The target is the small ribosomal subunit biogenesis GTPase RsgA from Planctomycetota.

Target sequence: MQDDTLPSRETMRAKGDLSRRRTIVVGAEQSQTLGSIPPEQANWYSGRVLNVSGILTIVERADGQTFACAVSRVLRTIAIEERTSVVAGDRVQFRLAEGAVSGPDIGEPQGMIERVEPRHGILTRAYRREEQVIAANVDQVLIVSALAEPRLKPNLIDRYIVAAEKGGIRSVLCLNKADLVDIVDYQPFIGLYSQLGYEVIVTSAVTGQGIRRLRAVVCDQATVVAGQSGVGKSSLLNAVEPALNLRIGAVSQSTWHGQHITRVAGMFKLSGGGWVVDTPGIRQFELWDVIPEELEGFFVEFRPYVSYCRFPSCTHTHESDCAIKSAVEVGQIDSGRYERYLNLFAGDRQTPDVCDEQP

Starting minibinder sequence: MRRFLSDEDFEEFLELFDEFFRRSPNRQLYRIYEEWLESDDDDNLYAYYMFQILSQMYYKFPGNNPRRRRILRELAREAFRRIR

Modelled complex:
Amino acid sequence: MQDDTLPSRETMRAKGDLSRRRTIVVGAEQSQTLGSIPPEQANWYSGRVLNVSGILTIVERADGQTFACAVSRVLRTIAIEERTSVVAGDRVQFRLAEGAVSGPDIGEPQGMIERVEPRHGILTRAYRREEQVIAANVDQVLIVSALAEPRLKPNLIDRYIVAAEKGGIRSVLCLNKADLVDIVDYQPFIGLYSQLGYEVIVTSAVTGQGIRRLRAVVCDQATVVAGQSGVGKSSLLNAVEPALNLRIGAVSQSTWHGQHITRVAGMFKLSGGGWVVDTPGIRQFELWDVIPEELEGFFVEFRPYVSYCRFPSCTHTHESDCAIKSAVEVGQIDSGRYERYLNLFAGDRQTPDVCDEQP
Amino acid sequence: MRRFLSDEDFEEFLELFDEFFRRSPNRQLYRIYEEWLESDDDDNLYAYYMFQILSQMYYKFPGNNPRRRRILRELAREAFRRIR
Repeated sequence: MQDDTLPSRETMRAKGDLSRRRTIVVGAEQSQTLGSIPPEQANWYSGRVLNVSGILTIVERADGQTFACAVSRVLRTIAIEERTSVVAGDRVQFRLAEGAVSGPDIGEPQGMIERVEPRHGILTRAYRREEQVIAANVDQVLIVSALAEPRLKPNLIDRYIVAAEKGGIRSVLCLNKADLVDIVDYQPFIGLYSQLGYEVIVTSAVTGQGIRRLRAVVCDQATVVAGQSGVGKSSLLNAVEPALNLRIGAVSQSTWHGQHITRVAGMFKLSGGGWVVDTPGIRQFELWDVIPEELEGFFVEFRPYVSYCRFPSCTHTHESDCAIKSAVEVGQIDSGRYERYLNLFAGDRQTPDVCDEQP
Repeated sequence: MRRFLSDEDFEEFLELFDEFFRRSPNRQLYRIYEEWLESDDDDNLYAYYMFQILSQMYYKFPGNNPRRRRILRELAREAFRRIR
């Protein structure tokens, strides 16, 4: 194994003590023959991590079979040094033991994870004043909000959008319980977010309206579902995939308060294609304390204007000659979005409003 | 949709649609058009995209024109009714 064959981003960021290289097992340095599996990878497979449970990591192979795997010593060493770990959604290279048995109930390792591929779409949460990765390779966040019972909450929706933008994850808005309202009263809201580039799906789990589009949107995607208790997340997921049971929507607030949240989310495969990421409890997108200076980058409509503020450190709040405020005045930026930016910028409490919108 | 509006209201809608297209043709319409072209479910996906476009039009043209607002609301309600 060549020592430090690839400089990492951490090496470039660590201009001192952290410049030391990390050992990464890369099969490429052992070369491979054209059109055949390299000898050192003859029994290696590609897979996706579905769940991490203690010492065992459940990996789905491309053929859909699942195997309980241990993590190699090299990867465990990297995890300690980088304060990172294998998480749900990670794409991995793994080996199977001779006679390995597939299945979710096997209590012994059937294989070994040897390599973790580069991540996209990272879901994080705040933990002990740090950002903790809880899932990787998430393609989209399905932000479920009810149009009634509970009422639509744009501040909370924007919190979820900010979290998704920070993680490099596409947002899809799902406005549920359309059977309870006259939908045209929501055209301004739907039009606003749609013109910003966010897909907006309007659904009713009760009538089935919008479920065909929702099913198409989640197909072959790794989707995390976010939203307050009571907005109908489990009903929607049951309408899309009855085999999911009610686990995602049934995670109670008491579990969140009465027990320390595990740092690992799971993925559940959809029979029609795709995966649903589940995190325990109502705080599944509780934002890591967003630094006010970075917040402007998570409002996509601010990006064309921020370089035109008079002051390079403009917060877009009190400053004179602010290009953001000017854009709001002329209607190029929606005033409601700007007000929600101000709310997020000023807010110290990152806890979502845990409403009494129970069914 | 043609039977849903009077001829005069439909002509007003076409003017609104043309104006909207000129203002934002490449950013929003192109993405929506590409998704529609790749869909095998023409009736449902058409209703879905029309509802999205009508909502963006309603947002973009907020003015004091109650006729235009009524037209956009009526068309959106019909498009939404067709979404499955």

All structures and binding outcomes here are computed predictions, not experimental measurements.

In the first step, the effect of Gln28 to Asn, Phe51 to Met and Ser55 to Asp on binding is predicted to be positive. Where Gln28 only rested against target Gln195, the shorter Asn hydrogen bonds to the backbone of Gln195 and Leu196. Asp55 adds a hydrogen bond to target Gln187, while Met51 keeps target Ile183 but loses Ile190. The pose shifts, bringing binder Phe10, Phe13 and Phe17 against the target's N-terminal region. The new hydrogen bonds may explain the gain, and all three edits enter the baseline.

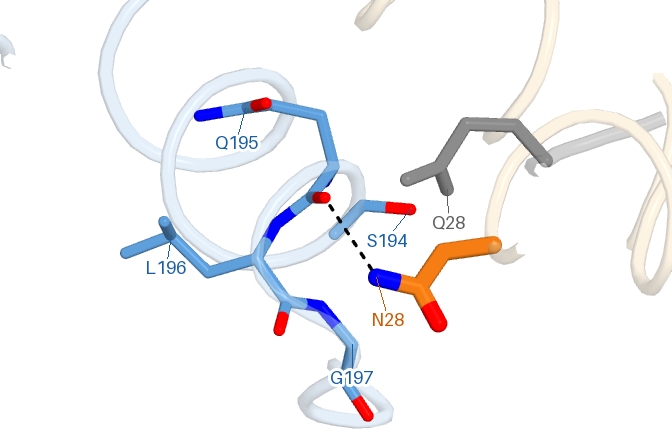
Gln28 to Asn beside target Ser194 to Gly197, with the old binder laid onto the new pose; the old side chain is gray, the new one orange and the target blue. Here and below, any dashes link polar atoms that lie close in one sampled model; the text counts only contacts that most of the models share.

What Tyr30 to Trp and Leu54 to Asn produce is much weaker predicted binding. Tyr30 lay against target Leu18 and Leu54 grazed target Gln187; neither replacement holds a contact, and the binder docks differently. Such small losses hardly explain the outcome, and the baseline stands.

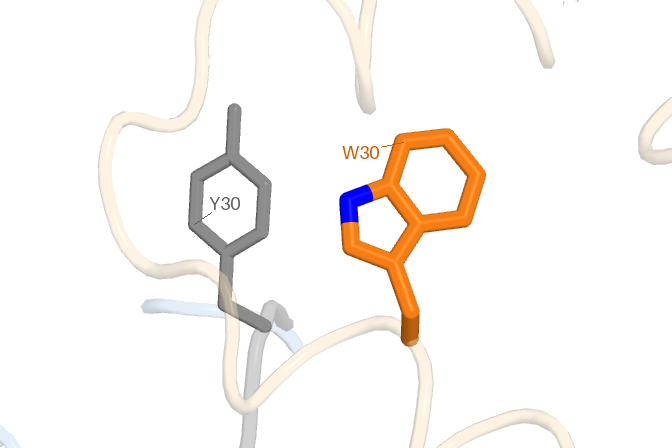
Tyr30 to Trp, with the old binder laid onto the new pose and no target residue close enough to draw.

Between the baseline and a variant with Trp36 to Phe, Gln56 to Ser and Leu72 to Asn, the better predicted binder is the baseline, by far. Phe36 loses the tryptophan's contacts with target Arg9 and Met12. Ser56 scarcely reaches target Gly191, Ser194 and Gln195, which glutamine covered. Asn72 gains a hydrogen bond to target Gln187, but this apparently cannot offset the lost packing.

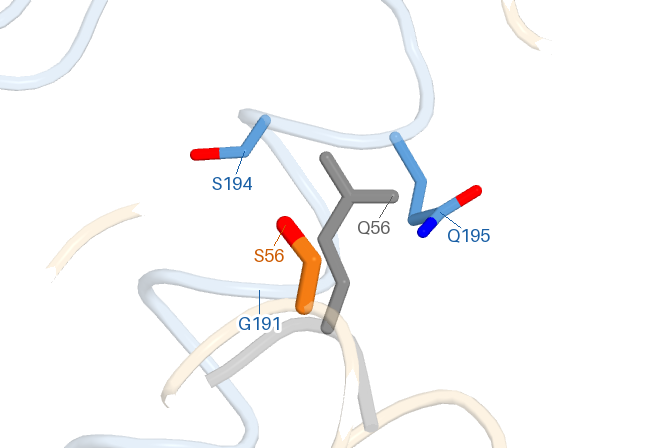
Gln56 to Ser, with target Gly191, Ser194 and Gln195.

The form carrying Met51 to Phe and Gln56 to Ile is predicted to grip the target more tightly. The restored ring again spans target Ile183 and Ile190, a good nonpolar match. Ile56 covers target Gly191, Ser194 and Gln195 as glutamine did, although binder positions 52 and 56 both lose hydrogen bonds to Ser194. Packing seems to matter more here than those bonds. This variant becomes the baseline.

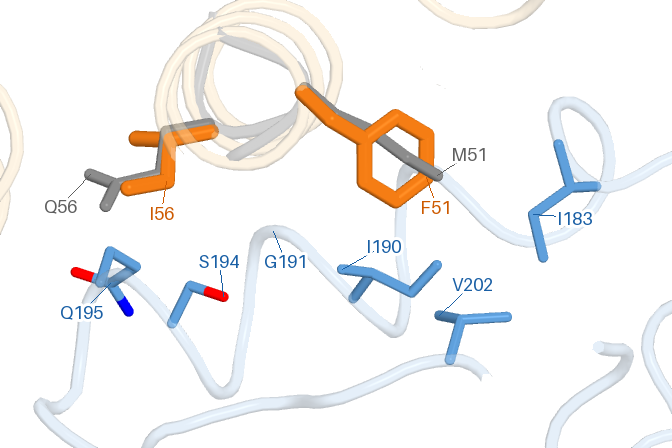
Gln56 to Ile and Met51 to Phe, with target Ile183, Ile190, Gly191, Ser194, Gln195 and Val202.

Put simply, Tyr49 to Met and Leu72 to Thr make the modelled binder stick less tightly. Both positions are marginal: Met49 loses a glancing contact with target Arg213, and Thr72 still just brushes target Gln187. The cost may be indirect, since the pose shifts and binder Asn26 and Asn28 release target Gln195, even as binder Arg31 gains a salt bridge with target Glu199. Neither edit is kept.

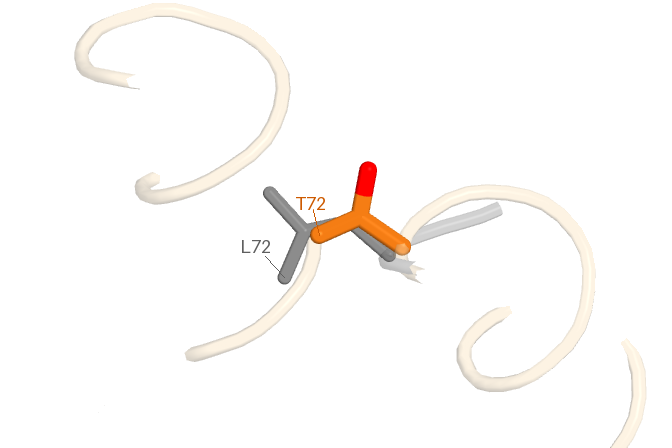
Leu72 to Thr, with the old binder laid onto the new pose and no target residue within drawing range.

The predicted effect of Asn28 to Asp, Phe80 to Leu and Arg84 to Lys is strongly negative. The variant has no reliable docking, so only the baseline's contacts can be read. There, Phe80 in helix 4 sits against target Ala178, Ile183, Val202 and Gln209, a patch leucine may underfill. Aspartate lacks the amide with which Asn28 can donate hydrogen bonds to the target backbone. Arg84 bonds to target Arg212 through its own backbone, which lysine could also do.

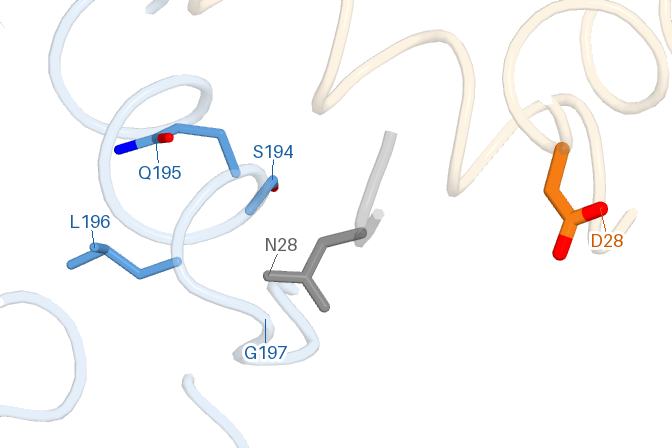
Asn28 to Asp, laid onto the baseline pose beside target Ser194 to Gly197.

Asp55 to Leu and Arg84 to Ser produce far weaker computed binding. Leu55 still lies against target Gln187 and Ile190, but its side chain cannot hydrogen bond. The backbone bond at position 84 moves from target Arg212 to Gly210, and binder Asn26 and Asn28 lose bonds to target Gln195. These polar losses plausibly add up, and the baseline is retained.

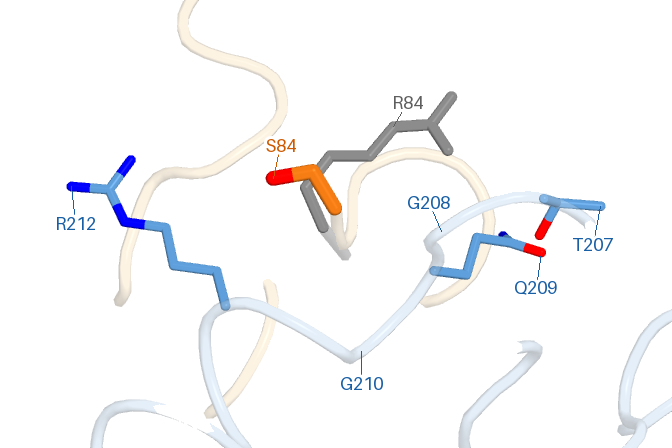
Arg84 to Ser, with target Thr207 to Gly210 and Arg212.

Of the baseline and the variant with Tyr59 to Asp, Phe80 to Ile and Ile83 to Tyr, the baseline is predicted to bind much better. No dependable complex emerges. In the baseline, Tyr59 covers target Pro188, Gly191, Leu192 and Gln195 and hydrogen bonds to target Asp334. Aspartate would remove the ring and could repel Asp334. The Phe80 ring is lost too, whereas Ile83 had little contact to lose.

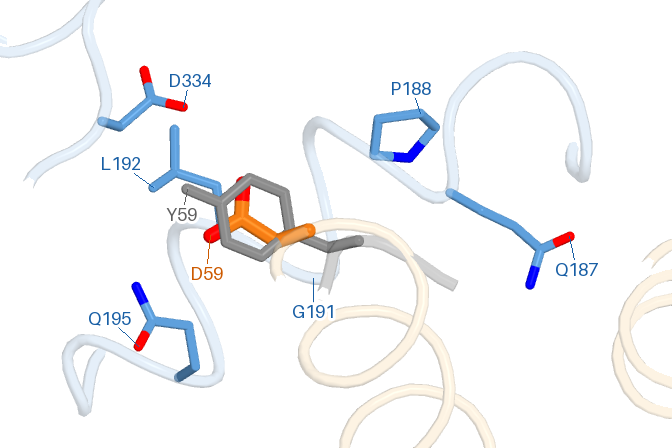
Tyr59 to Asp, laid onto the baseline pose near target Pro188, Gly191, Leu192, Gln195 and Asp334.

With Tyr58 to Glu and Ile71 to Ala, the binder is expected to grip far less tightly, and its placement becomes uncertain. Tyr58 rested on target Gln187 and Pro188, and a charged glutamate is a poor substitute for a ring against proline. Ile71 had no lasting target contact, though shrinking it might loosen the binder's own fold.

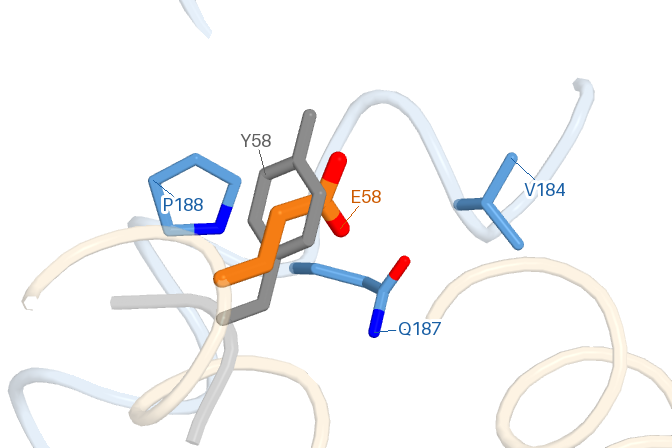
Tyr58 to Glu, laid onto the baseline pose near target Val184, Gln187 and Pro188.

Gln52 to Thr, Tyr59 to Gln and Phe80 to Tyr make the binder stick much less tightly in the prediction, with no trustworthy pose. Gln52 was only lightly engaged, so suspicion falls on the other two. Gln59 cannot supply tyrosine's broad face, and Tyr80 would bring a hydroxyl to a mostly nonpolar patch.

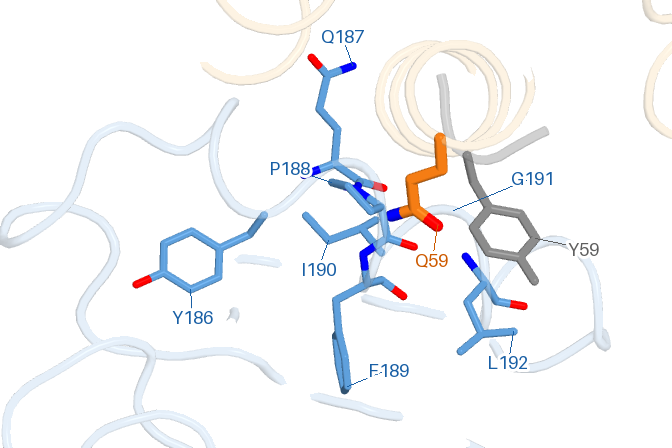
Tyr59 to Gln, laid onto the baseline pose along target Tyr186 to Leu192.

The effect of Asn28 to Ser and Phe51 to Val on modelled binding is negative. Ser28 still hydrogen bonds to the target backbone, now at Gln195 and Gly197. Val51, however, reaches neither target Ile183 nor Ile190, and binder Ala76 loses touch with target Gln187. The missing nonpolar contact is the likelier cause, and the baseline holds.

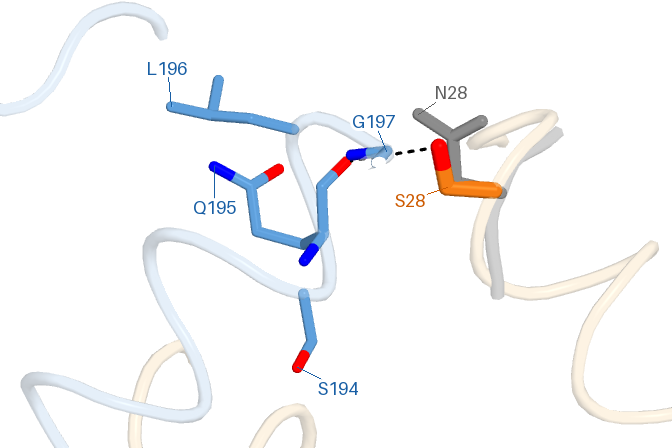
Asn28 to Ser, with target Ser194 to Gly197.

What Tyr58 to Asn and Phe80 to Asp produce is much weaker predicted binding, without a credible docking. Two contacting rings give way to short polar groups. Asn58 would cover less of target Pro188, and Asp80 would place a charge against target Ala178, Ile183 and Val202, where shedding water is probably costly.

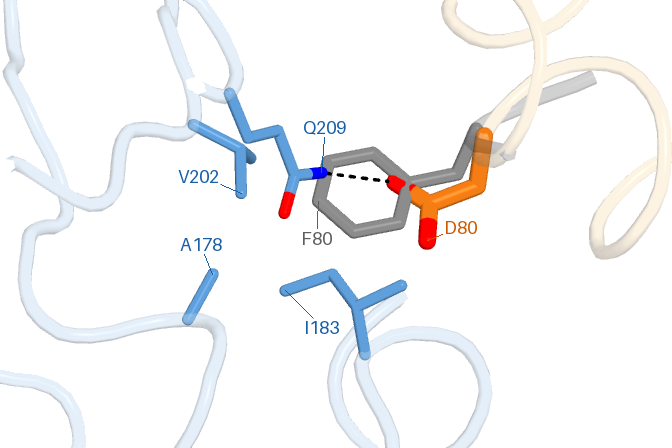
Phe80 to Asp, with target Ala178, Ile183, Val202 and Gln209.

Between the baseline and the variant with Leu45 to Tyr and Ala76 to Thr, the computation strongly favors the baseline. Thr76 gains contact with target Val184 and a hydrogen bond to target Gln187, but Tyr45 loses leucine's hold on target Arg213. In the shifted pose, binder Asn26 and Asn28 lose bonds to target Gln195, and binder Arg84 nears the like-charged target Arg212. These losses appear to outweigh the local gain.

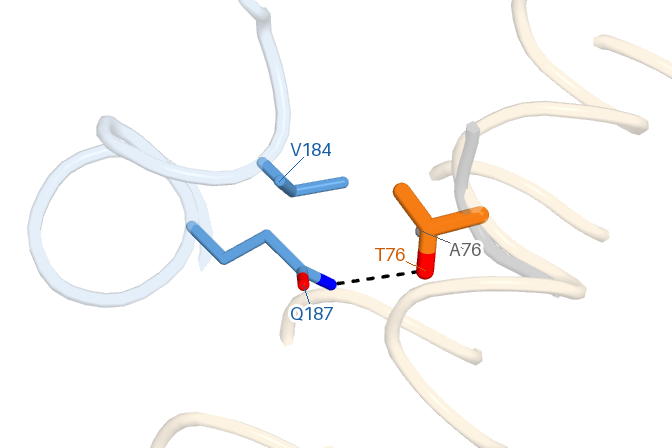
Ala76 to Thr, with target Val184 and Gln187.

The form with Phe51 to Ile, Tyr59 to Leu and Arg77 to Met is predicted to grip far less tightly, and cannot be placed with confidence. Leu59 has no hydroxyl for target Asp334, Met77 cannot keep arginine's salt bridge with target Asp182, and Ile51 may fall short of target Ile190. Being nonpolar is seemingly not enough to replace these side chains.

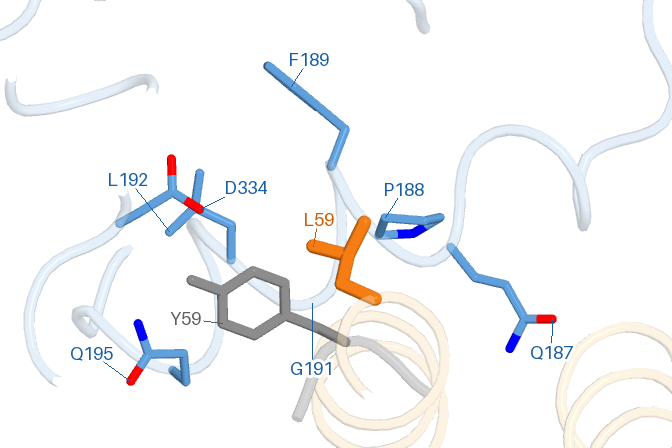
Tyr59 to Leu, laid onto the baseline pose near target Pro188, Gly191, Leu192, Gln195 and Asp334.

Put simply, Asp55 to Thr and Ala76 to Tyr are expected to make the binder stick much less tightly. Thr55 keeps target Ile190 but loses Gln187. Tyr76 spreads over target Ile183, Val184 and Gln187, yet the pose shifts, binder Ile56 leaves target Gly191, and binder Tyr59 no longer packs against target Asp334. The bulky ring may prop the interface apart.

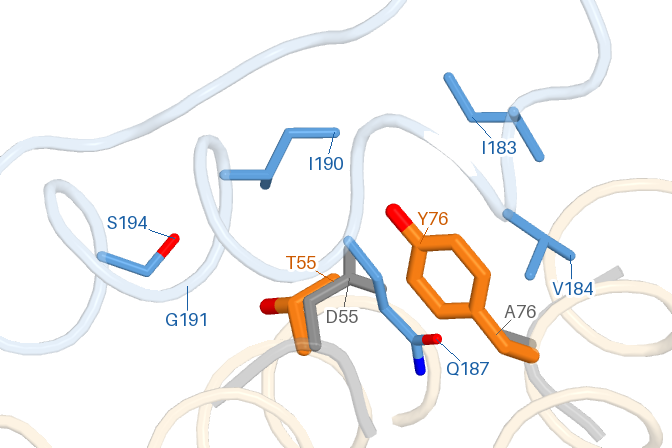
Asp55 to Thr and Ala76 to Tyr, with target Ile183, Val184, Gln187, Ile190, Gly191 and Ser194.

The best design is therefore the baseline from the fourth step, carrying Gln28 to Asn, Ser55 to Asp and Gln56 to Ile. It is predicted to bind far better than the start, with a confidently modelled interface.

Final sequence: MRRFLSDEDFEEFLELFDEFFRRSPNRNLYRIYEEWLESDDDDNLYAYYMFQILDIMYYKFPGNNPRRRRILRELAREAFRRIR

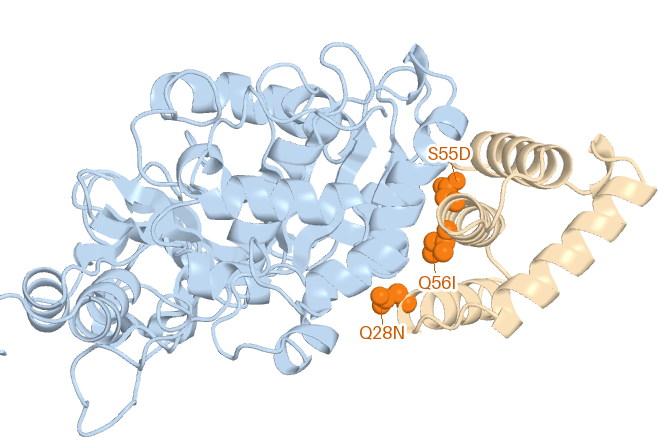
The final complex, with the target pale blue, the binder pale orange and side chains that differ from the start as orange spheres.

Since no edit was tested alone, the preferences at individual positions are inferences. The predictions favor a binder whose helices 3 and 4 cover the target from Ile183 to Gln195 with aromatic rings: Phe51 on the two isoleucines, Tyr58 and Tyr59 around target Pro188, and Phe80 on the patch by target Val202. Between these, they favor nonpolar bulk at binder position 56 and a small residue at 76.

The favored polar contacts join binder Asn26 and Asn28 to target Gln195 and its neighboring backbone, binder Asp55 to target Gln187, and binder Tyr59 to target Asp334. Binder Arg73 and Arg77 pair with target Asp185 and Asp182, while binder Leu45 and Tyr48 lie against target Arg213, the tyrosine also bonding to target Glu199. The predictions disfavor shrinking the rings, putting charge on the nonpolar patches, and adding bulk that gains a local contact while displacing the rest of the interface.